# Antibody replacements against a Paenibacillus Big-1 domain-containing protein

The target is a Big-1 domain-containing protein from Paenibacillus: MPMVKKPMASPKKKMTAVKPKRKKAKQTLTRFHVIVTNANGIPLDTPGWTAVLTRTGSPTLTANFDDTGVARFDSLATLTTVSRTLRVRNADGDQVAQKFVPADIEAIVVRM

The starting antibody Fv has a heavy chain (HC) and a light chain (LC), each numbered sequentially: VH: EVTLKESGPALVKPTQTLTLTCTFSGFSLSEKNLEFGWIRQPPGKALEWLANIWDDDKKSYNPSLKNRLTISKDTSKNQVVLTMTNMDPVDTATYYCARLGFDNFNVWGQGTMVTVSS VL: DIQMTQSPSSLSASVGDRVTITCLASEDVNNFLAWYQQKPGKAPKLLIYAADKLKSGVPSRFSGSGSGTDYTLTISSLQPEDFATYYCQQYYKAPWTFGGGTKVEIK

A model of the two together, with the target as the first chain:
């Protein structure tokens, strides 16, 4: 069941050369958060699951999920300045999802 | 810069266990993301993923072969090892090891052909 | 398991032609899609990762596009050294799976 409004055929703002200046993000969390949910947005049971963040030229970061769908990266403050790739692994070590993680966010939801 | 080389027997009899070793060298560090996989290719056929070993030593196996495969990594010897039990003529293939880079297999060994026959 | 269907299974084209190879995934792979080139007797070589990102050192005539379940590799001006078999591969979730391959022959 779709939970979000369809983006309408909004008028194209500008297809212009100059990128607008970015507003400074304001940190509100002390650790980057990953939440895994079922298709309805309910957190999954995740004992033994791990979250892994990768980026070329950077060390791999790993965080354990708690039992109820949340992993918290102690070594990564929120509002990262670079993008990364997120792998989600189940307790057996199998990758069950991946997601691109843009810069300048504090949390990401993986809907499974 | 990183190179991989597979080694192991070229001929294996049915029911025997195959052990393949992948030796990696030329690693210069952009850090310690030591993640590897094994892929095989029967003659004239498509590639088939067998297993990955992650940097933290967790493992993932192709479920069609899961009870026959074991992957391990010994970073002190610069080696990744694949063991495959109960070999059958249908397992005749070229076996590749590959390094898992940022997103997927960005460096491959040259491959080693394994023939399974009596 | 996510099945990857490539088409065509083979094609012939002339030097300078634009070549398009398609890859259809049985479920959304979220752009976690790679393309490999394999020449006879050689290991596969990564060309494209993340659906549209060119690996360093790969000629710019190769490009990838697509999203969701539908992905395309394009060779904008085919060269004699592009004779090879091309494979797509999803790495969204285990088991990681490859397409059946597309053999490109130069007329």
């Amino acid at each position: 069941m779709p939970m979000v409004k369809k983006p309408m055929a909004s008028p194209k703002k500008k297809m212009t050369a100059v990128k607008p200046k970015r507003k400074k993000a304001k940190q509100t969390l002390t650790r980057f958060h990953v939440i895994v949910t079922n298709a309805n947005g309910i957190p999954l049971d995740t004992p033994g699951w791990t979250a892994v963040l990768t980026r070329t030229g950077s060390p791999t970061l790993t965080a354990n999920f708690d039992d109820t769908g949340v992993a918290r990266f102690d070594s990564l403050a929120t509002l990262t300045t670079v993008s990364r790739t997120l792998r989600v692994r189940n307790a057996d070590g199998d990758q069950v999802a991946q997601k691109f993680v843009p810069a300048d966010i504090e949390a990401i939801v993986v809907r499974m | 810069e990183v190179t991989l080389k597979e080694s192991g027997p070229a001929l294996v009899k049915p029911t025997q266990t195959l052990t393949l070793t992948c030796t990696f060298s030329g690693f210069s560090l952009s850090e310690k993301n030591l993640e590897f996989g094994w892929i095989r290719q029967p003659p004239g056929k498509a590639l088939e993923w067998l297993a990955n070993i992650w940097d933290d030593d967790k493992k993932s196996y192709n479920p069609s072969l899961k009870n026959r495969l074991t992957i391990s990594k010994d970073t002190s010897k610069n080696q990744v090892v694949l063991t495959m039990t109960n070999m059958d003529p249908v397992d005749t293939a070229t076996y590749y090891c590959a390094r898992l880079g940022f997103d997927n297999f960005n460096v491959w060994g040259q491959g080693t052909m394994v023939t399974v026959s009596s | 398991d996510i099945q990857m269907t490539q088409s065509p299974s083979s094609l012939s084209a002339s030097v300078g032609d634009r070549v398009t190879i398609t890859c259809l995934a049985s479920e959304d792979v979220n752009n976690f899609l790679a393309w490999y080139q394999q020449k006879p007797g050689k290991a596969p070589k990564l060309l494209i990762y993340a659906a549209d990102k060119l690996k360093s050192g790969v000629p710019s005539r190769f490009s990838g596009s697509g999203s969701g379940t539908d992905y395309t590799l394009t060779i904008s001006s085919l060269q004699p050294e592009d004779f090879a078999t091309y494979y797509c591969q999803q790495y969204y979730k285990a088991p990681w799976t490859f397409g059946g391959g597309t053999k490109v022959e130069i007329k």

All structures and binding effects described here are computed predictions, not measurements.

## The heavy chain's first loop

Is HC E35W an upgrade over the starting design? No, it is predicted to be a large downgrade. HC E35, in CDR-H1, forms a salt bridge with the target's R87. Tryptophan removes the negative charge and puts a bulky ring in its place, and the variant has no reliable modelled position on the target. Lost charge pairing, crowding or both could be responsible. The starting design remains the running best.

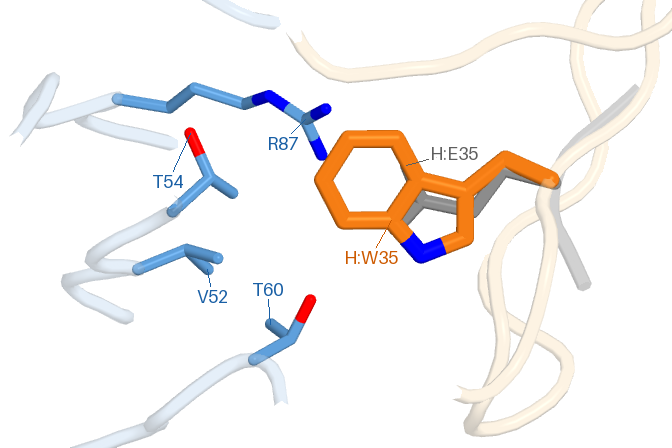
HC E35W laid onto the earlier pose, with the old side chain in gray, the new one in orange and target residues V52, T54, T60 and R87 in blue. Dashes in these pictures mark polar contacts in a single prediction; a bond that most other predictions lack is treated as absent in the text.

Is the HC N33L variant worse at binding than the running best? Yes, its predicted binding is far worse. HC N33, also in CDR-H1, hydrogen bonds to both the backbone and the side chain of the target's T60. Leucine is similar in size, but its side chain cannot form hydrogen bonds. It only rests against T60, and the antibody shifts on the target, suggesting that the amide helps hold this loop in place.

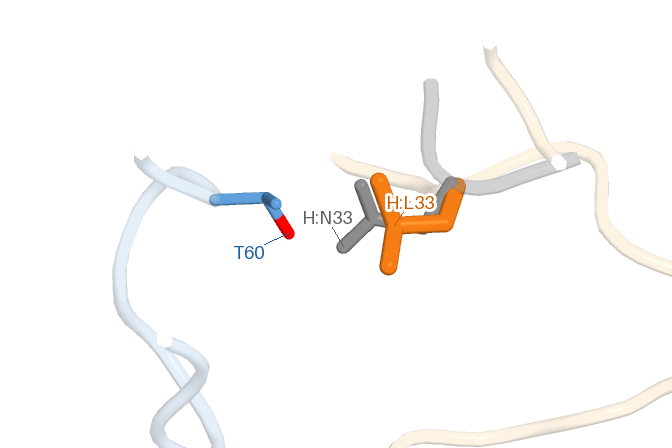
HC N33L beside target T60, with the old binder laid onto the new pose.

What does HC E31M do to binding? The predicted effect is positive. Neither the glutamate nor the methionine at this CDR-H1 position keeps up a contact with the target, so the contacts do not explain the gain. HC E31M is carried forward as the running best.

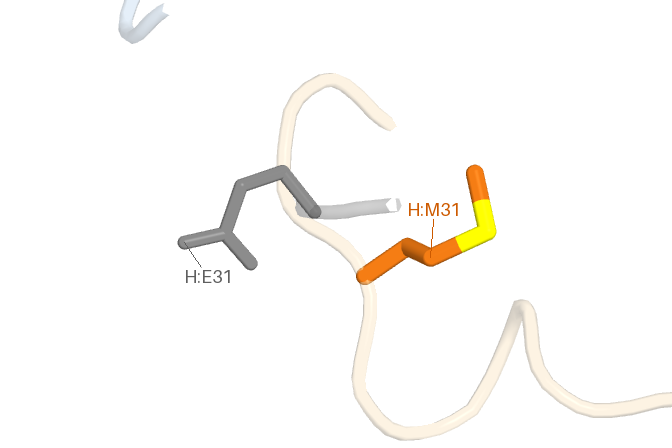
HC E31M, with the old binder laid onto the new pose and no target residue near enough to draw.

## The light chain along target residues Q95 to F100

Which way does binding move with LC A94T? Sharply downward, the prediction says. LC A94, in CDR-L3, makes a backbone-to-backbone hydrogen bond with the target's Q95. With threonine there, no convincing complex emerges. Threonine has the same backbone groups, so its side chain is the likely problem: a larger, branched group may hinder the close approach or the loop shape that the bond needs.

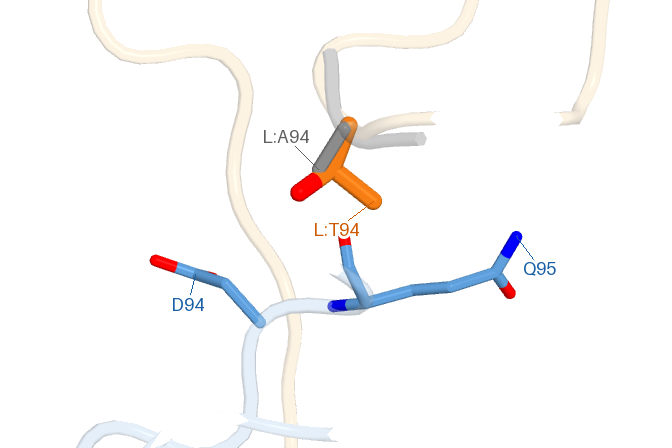
LC A94T laid onto the earlier pose, beside target D94 and Q95.

What is the verdict on LC K93V? It is predicted to be strongly detrimental. LC K93, next door in CDR-L3, lies against the target's V96, and valine does too. Elsewhere, LC Y91 gains packing against target Q98, while LC N30 loses its hydrogen bond to the Q98 backbone. That loss may contribute, and a short, branched residue may suit the loop less well than flexible lysine. Pairing one hydrophobic residue with another is not enough here.

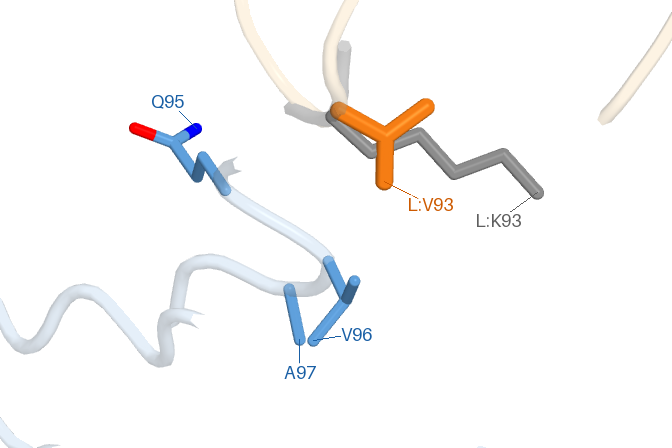
LC K93V with target Q95, V96 and A97.

Does LC F32Y improve on the running best? No, it is a large downgrade in computed binding. LC F32, in CDR-L1, nestles against the target's T85, Q98 and K99. Tyrosine keeps Q98 and K99 and adds a hydrogen bond to the backbone of target F100, but loses T85. New packing also appears between HC N33 and target T60, LC Y91 and target Q98, and LC A94 and target D94. These additions do not compensate, perhaps because making room for the hydroxyl moves the ring from its preferred seat.

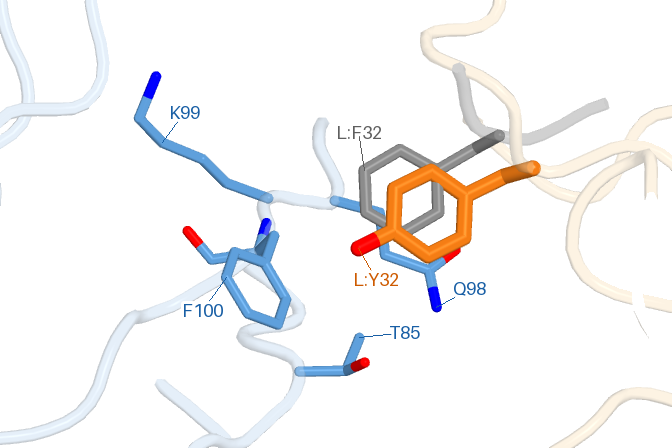
LC F32Y with target T85, Q98, K99 and F100.

Is LC F32L a poorer binder than the running best? Yes, it is expected to be much poorer. Leucine remains hydrophobic, but gives up the broad, flat ring that meets the target's T85, Q98 and K99, and the variant cannot be placed on the target with confidence. This site seems to depend on shape as well as greasiness.

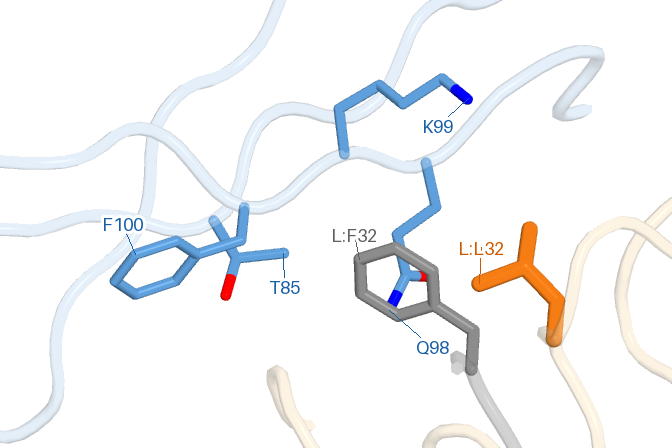
LC F32L beside target T85, Q98, K99 and F100.

What is the effect of LC Y92N? Negative, by prediction. LC Y92, in CDR-L3, packs against the target's A97 and Q98 while its backbone hydrogen bonds to Q95. Asparagine preserves that backbone bond but trades the packing for a hydrogen bond to the Q98 backbone. HC N33 also gains packing with target P59 and T60, and HC S60 with target D94. The decline despite these gains suggests that the aromatic surface is worth more than the new polar contact.

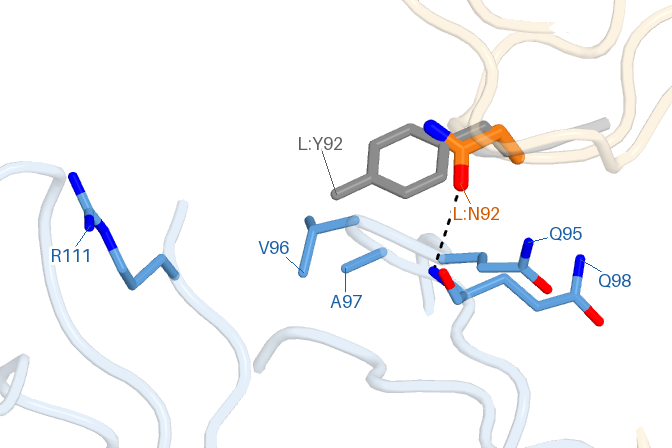
LC Y92N with target Q95, V96, A97, Q98 and R111.

In which direction does LC K93W take binding? Modelled binding falls steeply. Lysine rests against the target's V96, whereas the tryptophan variant yields no trustworthy bound arrangement. The ring may be too large, but bulk alone cannot account for this position, since the smaller valine also fares badly. Both results fit a preference for lysine's slender, flexible chain, its charge or both.

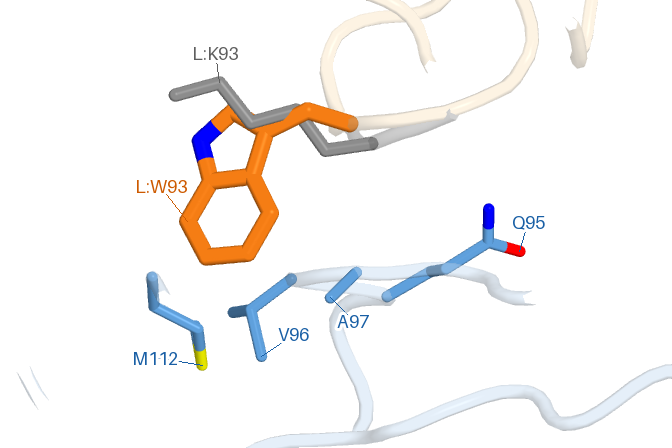
LC K93W laid onto the earlier pose, with target Q95, V96, A97 and M112.

## Contacts around target R89 and T85

How does HC K58W fare? The predicted verdict is highly detrimental. In the running best, HC K58 of CDR-H2 lies against the target's R89. Both are positively charged, but long side chains like these can still touch along their lengths. With tryptophan, the antibody's placement becomes uncertain. A rigid ring may fit poorly where lysine can bend, though there is no dependable structure to confirm it.

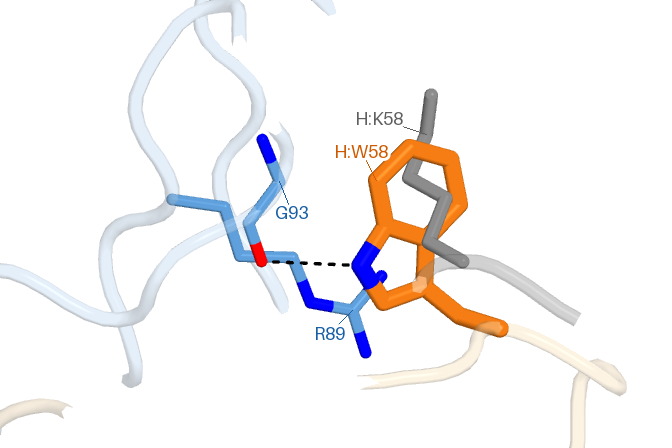
HC K58W with target R89 and G93.

Is LC F32D a step up from the running best? No, predicted binding takes a large step down. Aspartate replaces the ring that meets target T85, Q98 and K99 with a short, charged group, and no well-defined complex results. The nearby positive charge of K99 apparently offers no rescue. Together with tyrosine and leucine, this points to a preference for an unmodified phenyl ring.

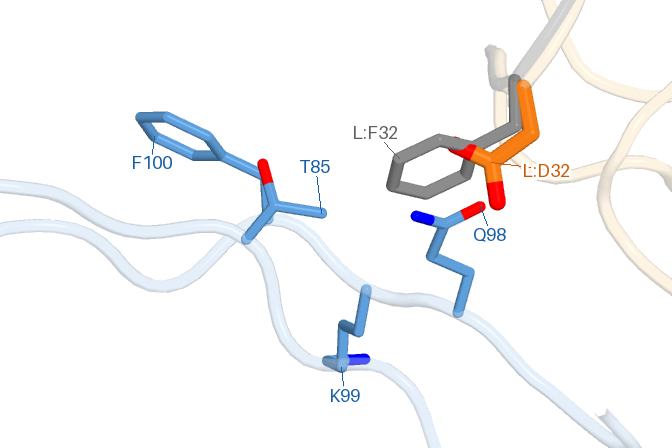
LC F32D laid onto the earlier pose, with target T85, Q98, K99 and F100.

## The heavy chain's second and third loops

Does HC F102W bind worse than the running best? No, the two are predicted to be about equivalent. HC F102, in CDR-H3, leans on the target's loop residue T56. Tryptophan keeps that contact and adds a hydrogen bond to T56, while HC S60 gains packing with target D94. The larger ring and added contacts bring no clear benefit, so the running best is unchanged.

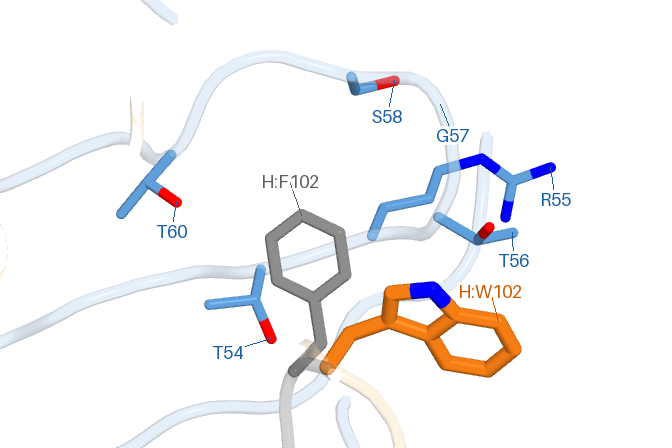
HC F102W with target T54, R55, T56, G57, S58 and T60.

What effect does HC D56L have on binding? A strongly negative one, in the prediction. HC D56, in CDR-H2, forms a salt bridge with the target's R89. Leucine cannot, and in a shifted pose it lies against target T62, A63 and N64 instead. HC D55 now touches target T62, HC K58 hydrogen bonds to N64, and HC D103 pairs with R89.

Meanwhile, HC N33 loses a hydrogen bond to target T60, and target R87 loses both its salt bridge with HC E35 and its packing with HC W54. The aspartate therefore seems to help align the whole heavy chain, and the substitute contacts do not make up for its absence.

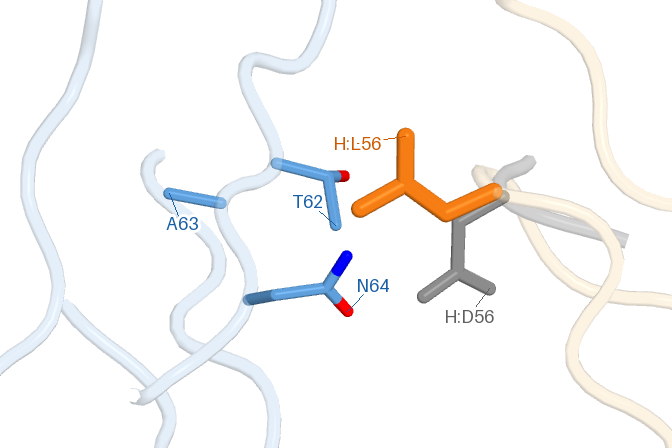
HC D56L with target T62, A63 and N64, the old binder laid onto the new pose.

Which way does HC K59Y move binding? Downward: predicted binding deteriorates. At this CDR-H2 position, both lysine and tyrosine only graze the target loop of D92, G93 and D94. The contacts leave the decline unexplained.

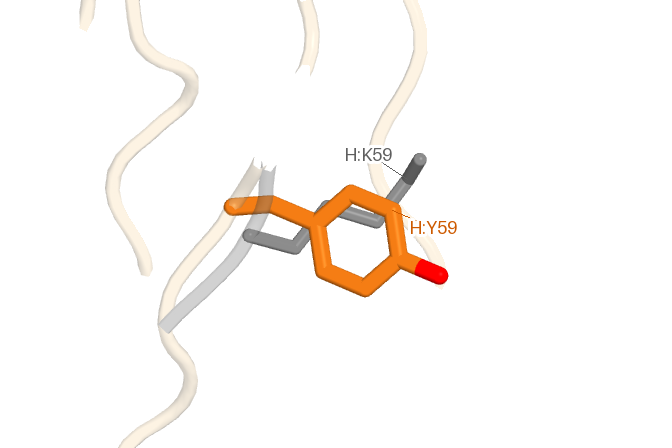
HC K59Y, with no target residue near enough to draw.

And the verdict on HC F102N? It is predicted to be beneficial. Where phenylalanine leans on target T56, asparagine hydrogen bonds to T54 and T85 and packs against T54 and R55. Its compact amide can both donate and accept hydrogen bonds, a plausible match for the threonine hydroxyls. HC S60 also gains packing with target D94, but it does so with the neutral HC F102W too, making the asparagine's own contacts the likelier explanation. The replacement joins the running best.

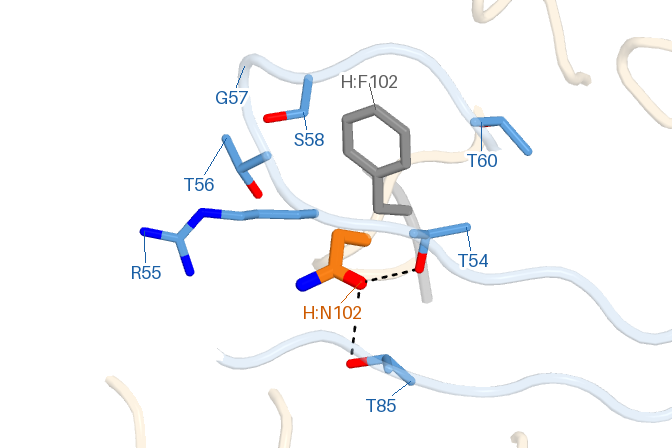
HC F102N with target T54, R55, T56, G57, S58, T60 and T85.

## The whole interface

The best design overall is HC E31M/F102N, with the light chain unchanged. Its predicted binding is far better than that of the starting design, and its interface is modelled with confidence.

Its sequence is: VH: EVTLKESGPALVKPTQTLTLTCTFSGFSLSMKNLEFGWIRQPPGKALEWLANIWDDDKKSYNPSLKNRLTISKDTSKNQVVLTMTNMDPVDTATYYCARLGNDNFNVWGQGTMVTVSS VL: DIQMTQSPSSLSASVGDRVTITCLASEDVNNFLAWYQQKPGKAPKLLIYAADKLKSGVPSRFSGSGSGTDYTLTISSLQPEDFATYYCQQYYKAPWTFGGGTKVEIK

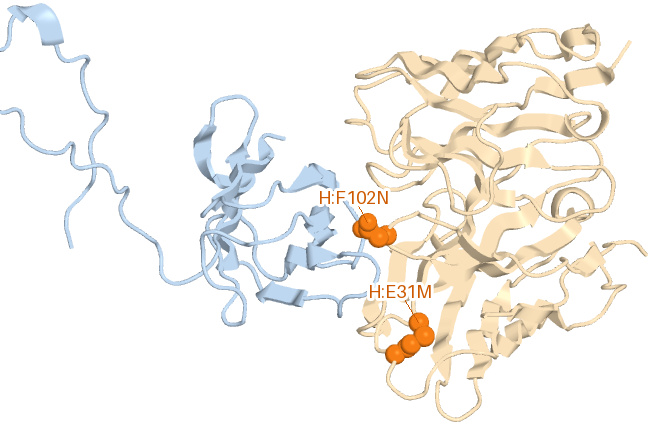
The final complex, with the target in pale blue, the binder in pale orange and the HC E31M/F102N side chains as orange spheres.

On the heavy chain, the predictions favor acidic residues facing the target's arginines: HC E35 for R87 and HC D56 for R89, with HC W54 packed against both arginines and HC K58 alongside R89. They favor small amides facing its threonines, HC N33 for T60 and HC N102 for T54 and T85. Methionine is preferred over glutamate at HC 31, and lysine over tyrosine at HC 59, without an evident contact to explain either.

On the light chain, they favor phenylalanine at LC 32 against target T85, Q98 and K99, tyrosine at LC 92 against A97 and Q98, lysine at LC 93 beside V96, and a small alanine at LC 94, where the backbone meets Q95.

The predictions argue against swapping the heavy chain's salt bridges and hydrogen bonds for hydrophobic bulk, putting tryptophan in place of the contacting lysines, introducing branched side chains at LC 93 or 94, or altering the ring of LC F32, even when the change brings new contacts elsewhere.